# Reshaping a minibinder against a DUF2971 domain-containing protein

The binder covers the N-terminal strand of its target, the helix that follows, and several loops from later in the chain. The target is a DUF2971 domain-containing protein from Pseudomonadota, and the binder is a 70-residue miniprotein. Every structure and binding effect described here is computed, not measured.

Target sequence: MLIMTLDEVKTMHDQRQAILNPPEPDSFIWRYFPLDKFLSLLTSSQLFFAKASSFEDPFEGDYGEAAKQHIRDRYGDGQYLRDFNTFEFLREHTYISCWHENQHESDAMWKLYGNAIAVKAKFSSIQKLLSWSETEIKHSGRVNYIDYATEHVSVESSYIPYFFKRLSFAHEKEVRFLIQEHRYDWNAYPPSLPGKSAQLNINKNFEEIVLSPTMEPYVSRAIERVVRQAGVSITVRQSILLNNPVW

Starting binder: SDNEFDALLFYKKDGKDESVTLTFKKTATLGEMIKIAVKASREIFGDDDLEHLELFKELAQIAHEEIMRQ

At the start, the binder's first strand pairs with the target through backbone hydrogen bonds to target L2, M4 and L6. Its second helix lies against target V9, M12, H13 and R16, while its first helix meets target W132, E134 and I137. Substitutions always refer to the binder, and each variant is made from the best design so far and compared with it.

## L8K+F10I+Q61I

L8K+F10I+Q61I ranks about level with the starting design. Both strand positions keep their backbone hydrogen bonds, which probably explains their tolerance. Position 10 lets go of target I3, and isoleucine at 61 cannot hydrogen-bond to target H139, yet there is no clear net cost.

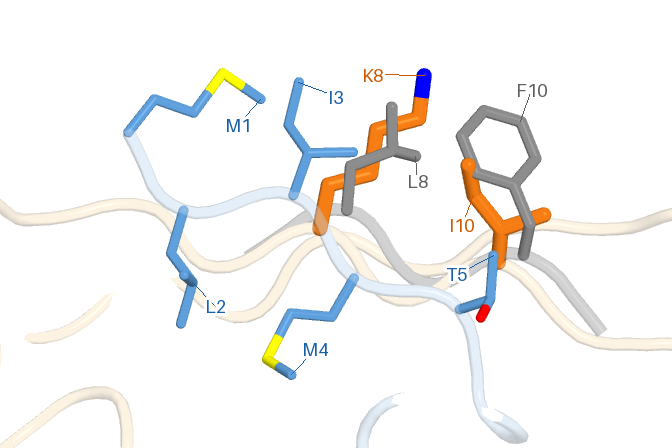
L8K and F10I beside target M1 through T5, with old side chains gray, new ones orange and target residues blue. The close-ups each come from a single predicted structure, whose polar contacts are dashed; some don't hold up in repeat predictions, and the text doesn't count them.

## D6E+L30M

D6E+L30M is computed to be roughly neutral. Binder E6 preserves the charge, the contact with target M1 and the backbone pairing with target L2. Methionine at 30 stays against target I137 but loses W132.

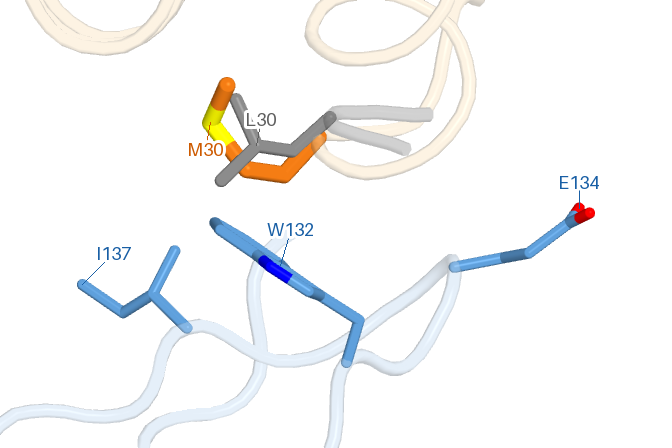
L30M with target W132, E134 and I137.

## L9I+K26G

L9I+K26G ranks far worse. Binder L9 rests against target T5 and L6, whereas isoleucine finds no lasting partner; the original K26 only grazes target Y184. The binder shifts, and its D6 unpairs from target L2. Branching near the backbone at 9 may fit poorly, or glycine may loosen the loop.

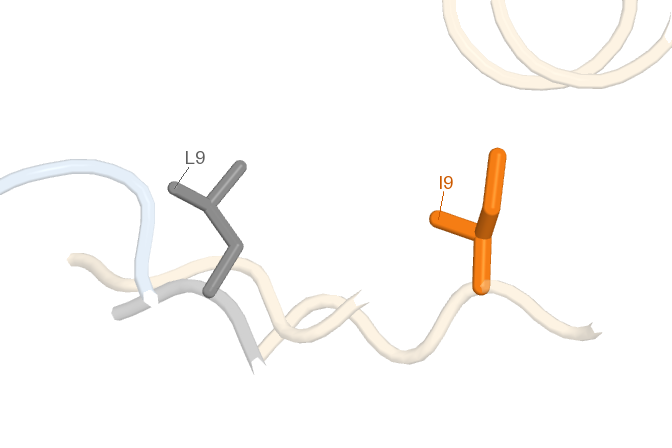
L9I, with the old binder superposed on the new pose and no target residue near enough to draw.

## L8F+E58T

With L8F+E58T, affinity is expected to stay much the same. Binder F8 retains the strand pairing and reaches target M1. Threonine at 58 still touches target V9 and hydrogen-bonds to H13, but gives up the salt bridge to target R16, suggesting that this bridge is dispensable.

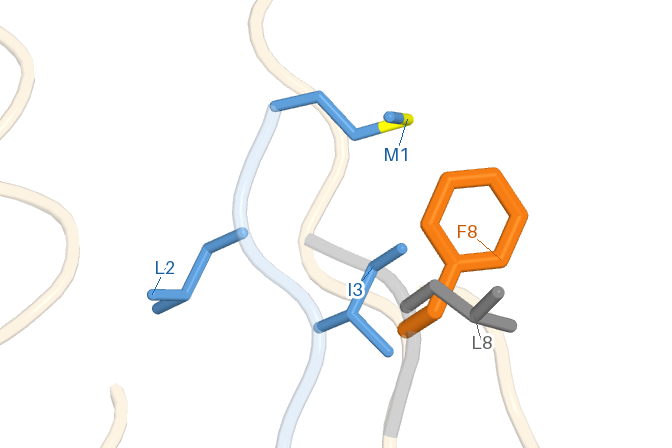
L8F beside target M1, L2 and I3.

## K35A+F56N+E58P

K35A+F56N+E58P is computed to be strongly unfavorable. The binder cannot be placed reliably, so there are no new contacts to read. The side chains that form salt bridges to target E134 and R16 are gone, and a large hydrophobe turns polar. Proline may also disrupt the second helix, since it lacks a backbone amide hydrogen.

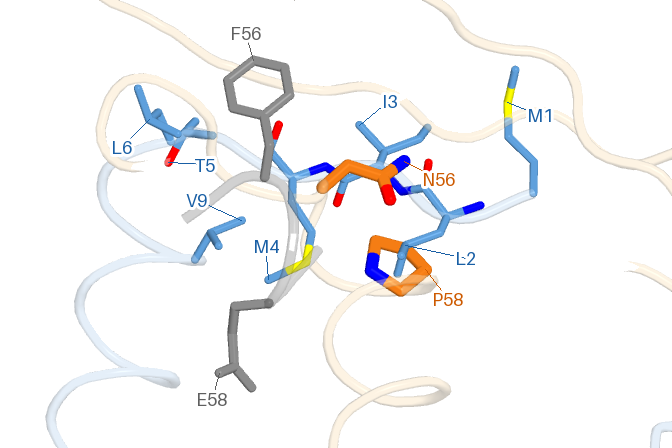
E58P and F56N, superposed on the earlier pose, with target M1 through L6 and V9.

## H64Y+M68S

H64Y+M68S leaves the ranking essentially unchanged. Position 64 loses its hydrogen bond to target H182, and position 68 leaves target R183 and Y184. The binder moves, bringing its L30 to target H182 and its Q61 to target S158, which may compensate.

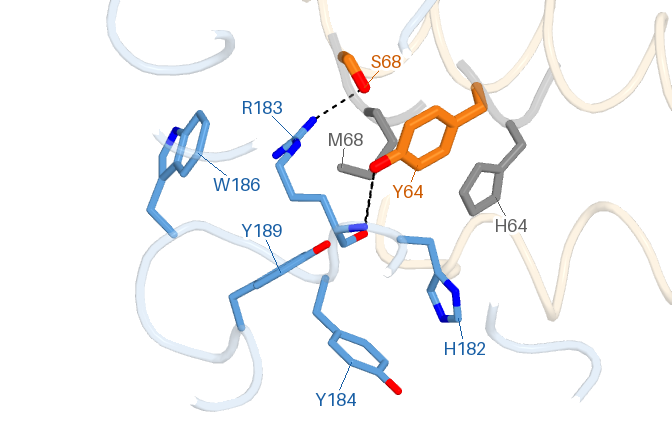
H64Y and M68S near target H182, R183, Y184 and W186.

## L30A+E58I+R69Q

L30A+E58I+R69Q is expected to reduce affinity. Alanine at 30 no longer reaches target I137. Isoleucine at 58 stays against target V9 and H13 without glutamate's polar bonds, and glutamine at 69 drops the hydrogen bond to the backbone of target E156. These losses may add up, but none is tested alone.

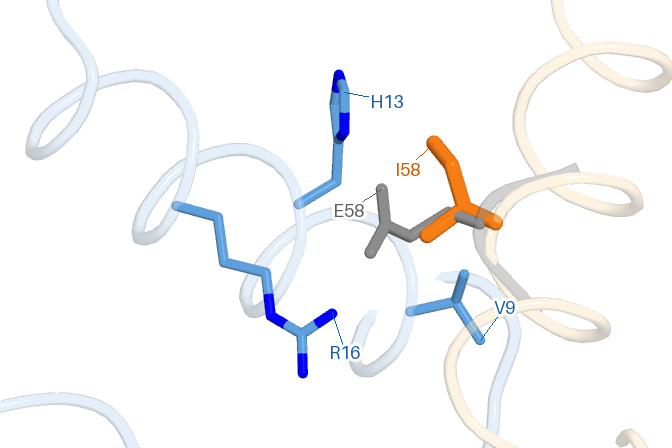
E58I facing target V9, H13 and R16.

## T29L+E58Y

The computed effect of T29L+E58Y is close to neutral. Tyrosine at 58 spreads across target M12, H13 and R16 and hydrogen-bonds to that arginine. Leucine at 29 trades hydrogen bonds with target E134 for contact with T135, so a gain at one site could be masking a loss at the other.

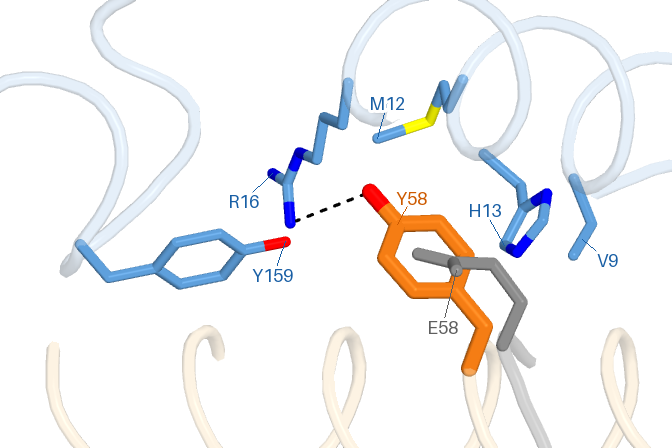
E58Y among target V9, M12, H13, R16 and Y159.

## F5V+T29K+A63S

F5V+T29K+A63S ranks neither better nor worse. Valine at 5 falls short of target M1 and L2, which the phenylalanine touches. Lysine at 29 replaces the hydrogen bonds to target E134 with a salt bridge, and serine at 63, like alanine, hardly reaches target L2.

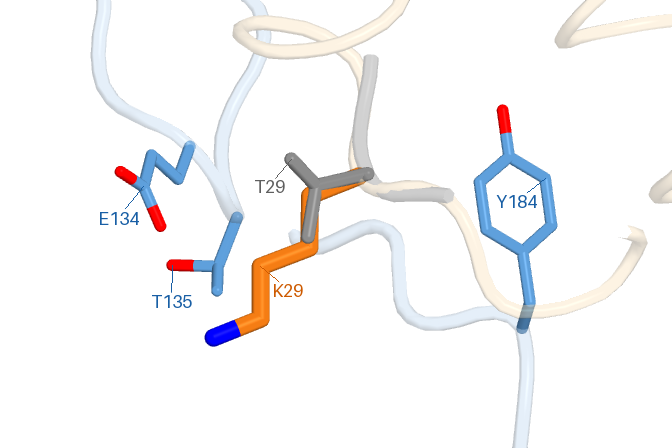
T29K with target E134, T135 and Y184.

## L55Y+Q61K

Little change in affinity is expected from L55Y+Q61K. Tyrosine at 55 covers target L6, K10 and H13 just as leucine does, so the site seems to have room for a ring. Lysine at 61 loses the hydrogen bond to target H139, again with no evident penalty.

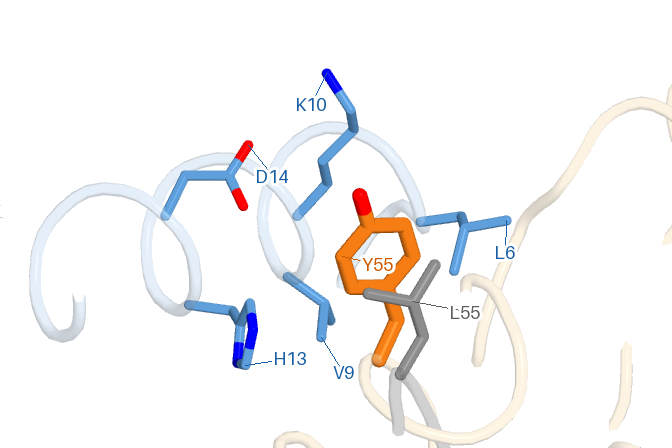
L55Y against target L6, V9, K10, H13 and D14.

## E58L+E65T

E58L+E65T ranks about the same as the best design so far. Both of the binder's glutamate partners for target R16 disappear. Threonine at 65 makes no persistent contact, but leucine at 58 lies over target V9, M12 and H13, and this nonpolar contact may offset the lost salt bridges.

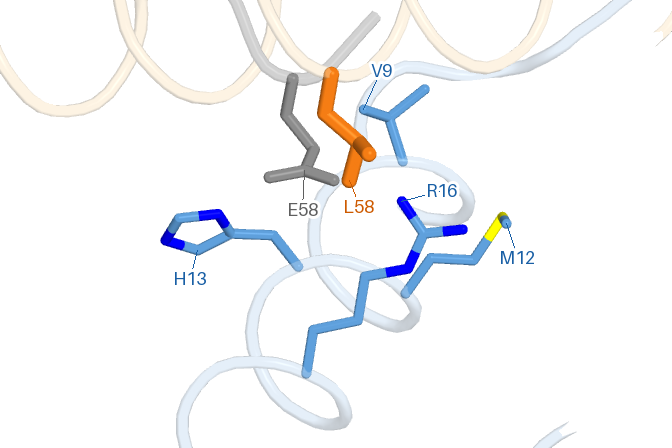
E58L with target V9, M12, H13 and R16.

## L9R+K35P+L55I

L9R+K35P+L55I is expected to reduce affinity sharply, and no dependable model of the complex emerges. Arginine puts a charge where leucine meets target T5 and L6, while proline removes the salt-bridge partner of target E134 and may distort the first helix. Either is a plausible cause, and isoleucine at 55 could contribute.

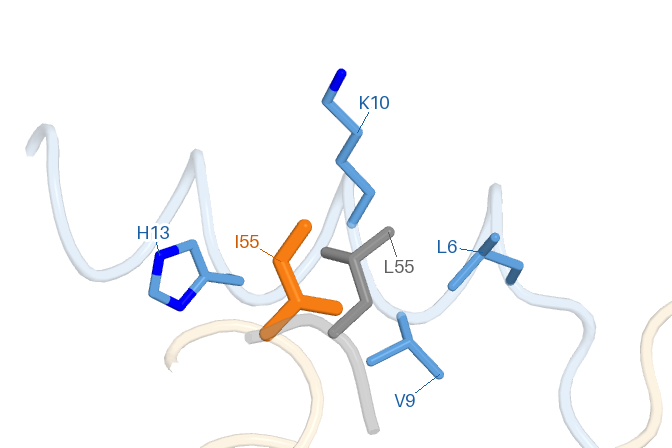
L55I with target L6, V9, K10 and H13.

## L8I+K26A+L55M

L8I+K26A+L55M makes no appreciable difference to the ranking. Binder I8 preserves the strand pairing, A26 settles against target Y184, and M55 adds target V9 to the leucine's contacts. Elsewhere, some contact with target M1 and L2 is lost. The starting design remains the best design so far.

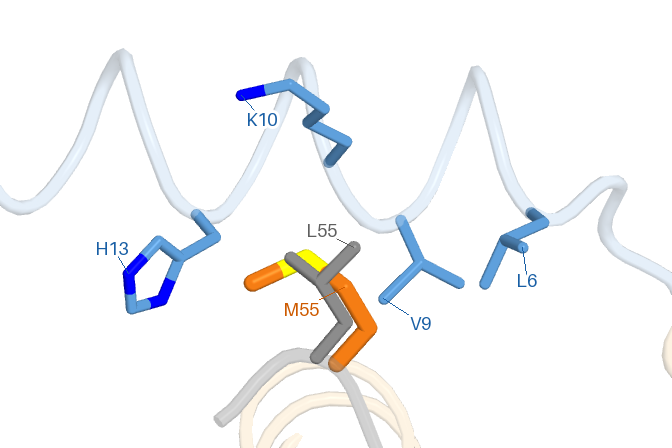
L55M beside target L6, V9, K10 and H13.

## I34M+K35R+E58F

I34M+K35R+E58F ranks better, and all three substitutions are carried forward. Phenylalanine at 58 exchanges glutamate's polar bonds for a ring lying across target M12, H13 and R16, whose side chains offer suitable nonpolar or flat surfaces. Arginine at 35 keeps the salt bridge to target E134, while methionine at 34 loses touch with target W132. Binder L30, Q61 and E65 gain hydrogen bonds to target E134, Y159 and S158, respectively. The ring is an appealing explanation, but its share cannot be separated from the others.

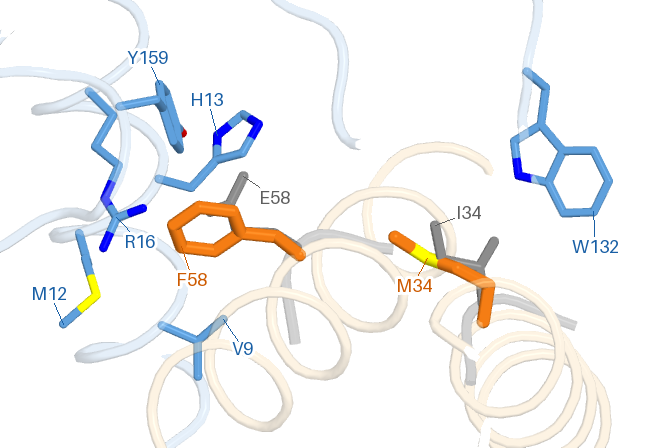
E58F and I34M with target V9, M12, H13, R16, W132 and Y159.

## L9E+F10N+E65N

Against the new best design so far, L9E+F10N+E65N is computed to be highly unfavorable. Position 10 keeps its backbone pairing, and binder E9 even adds a hydrogen bond to the backbone of target L6. However, binder N10 loses target I3, and N65 loses the salt bridge to target R16. Placing polar groups along a largely hydrophobic strand probably carries a desolvation cost.

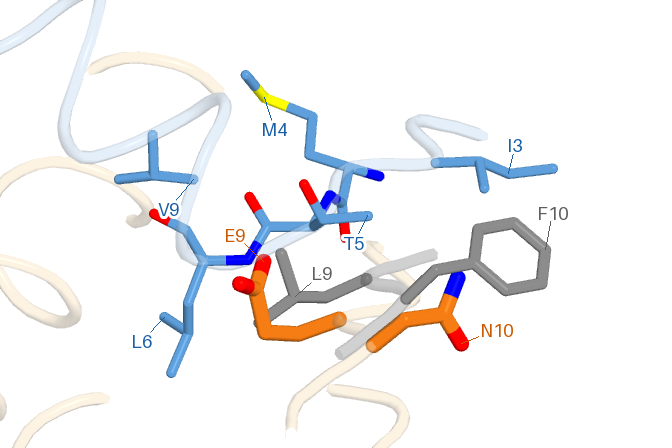
L9E and F10N alongside target I3 through L6 and V9.

## L9T+Y11A+L59S

L9T+Y11A+L59S ranks worse. Threonine at 9 makes a backbone hydrogen bond to target M4 but no longer covers T5 and L6, and alanine at 11 also leaves target L6. Serine at 59 still meets target V9, though with a small polar side chain. Thinner hydrophobic cover at the start of the target helix is the likely problem.

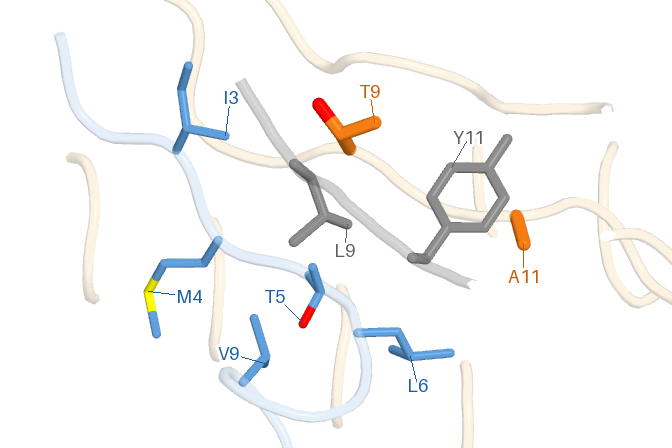
L9T and Y11A near target I3 through L6 and V9.

## F58Y+M68E

A large reduction in affinity is expected for F58Y+M68E. Tyrosine keeps the ring's contacts and adds a hydrogen bond to target R16. Glutamate at 68 swaps contact with target L90 and H182 for a salt bridge to R183, while binder T29 detaches from target E134. These contacts do not readily explain so large a drop, especially as tyrosine at 58 is tolerated in an earlier variant.

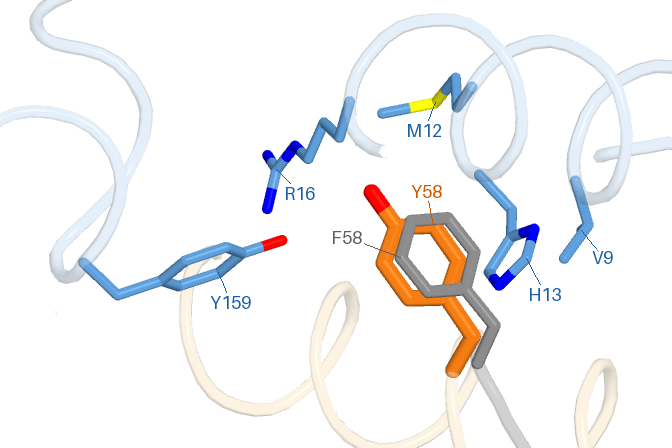
F58Y among target V9, M12, H13, R16 and Y159.

## L53A+A63L

L53A+A63L ranks far better, and both substitutions are kept. Leucine at 63 sits against target L2, which alanine only brushes. Position 53, previously without a stable partner, now meets target W132. The binder also shifts: its T29 leaves target E134 for the backbone of R183, its T27 hydrogen-bonds to target W186, and its L9 gains target M4. Less bulk at one site and more at the other may let the helix seat differently, though neither substitution is tested alone.

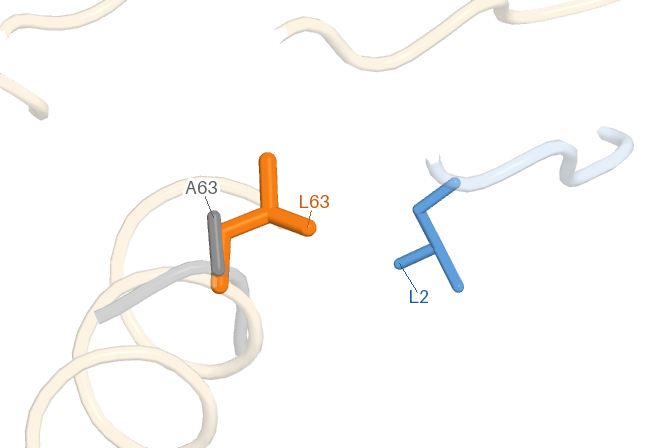
A63L beside target L2, with the old binder superposed on the new pose.

## I34M+K35R+L53A+E58F+A63L together

The best design overall carries these five substitutions. It ranks far better than the start, and its interface is predicted with confidence.

Final binder: SDNEFDALLFYKKDGKDESVTLTFKKTATLGEMMRIAVKASREIFGDDDLEHAELFKFLAQILHEEIMRQ

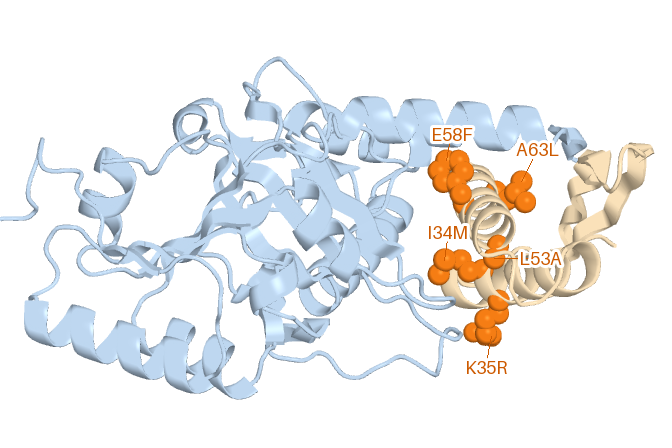
The whole final complex, with the target pale blue, the binder pale orange and side chains that differ from the start as orange spheres.

## What this target wants from a binder

The predictions favor a strand whose positions 6, 8 and 10 pair with the backbone of target L2, M4 and L6. Position 8 accepts varied side chains, but hydrophobic ones appear preferable at 9 through 11. Every variant that replaces binder L9 ranks worse, although each also carries other substitutions.

On the second helix, the favored design presents a hydrophobic face: L55, F58, L59 and I62 against the target helix, and L63 against target L2. Position 55 also tolerates tyrosine or methionine, and a small alanine at 53 lies beside target W132. Around this core, binder T27, T29, G31 and R35 hydrogen-bond to the target loop from R183 to W186. Salt bridges join binder R42, E65 and R69 to target E134, R16 and E156, respectively.

The predictions argue against proline in the helices and against trading hydrophobic side chains near target L6 and V9 for small or polar ones. They also counsel caution with tyrosine at 58 combined with glutamate at 68: an extra hydrogen bond or salt bridge does not by itself raise predicted affinity.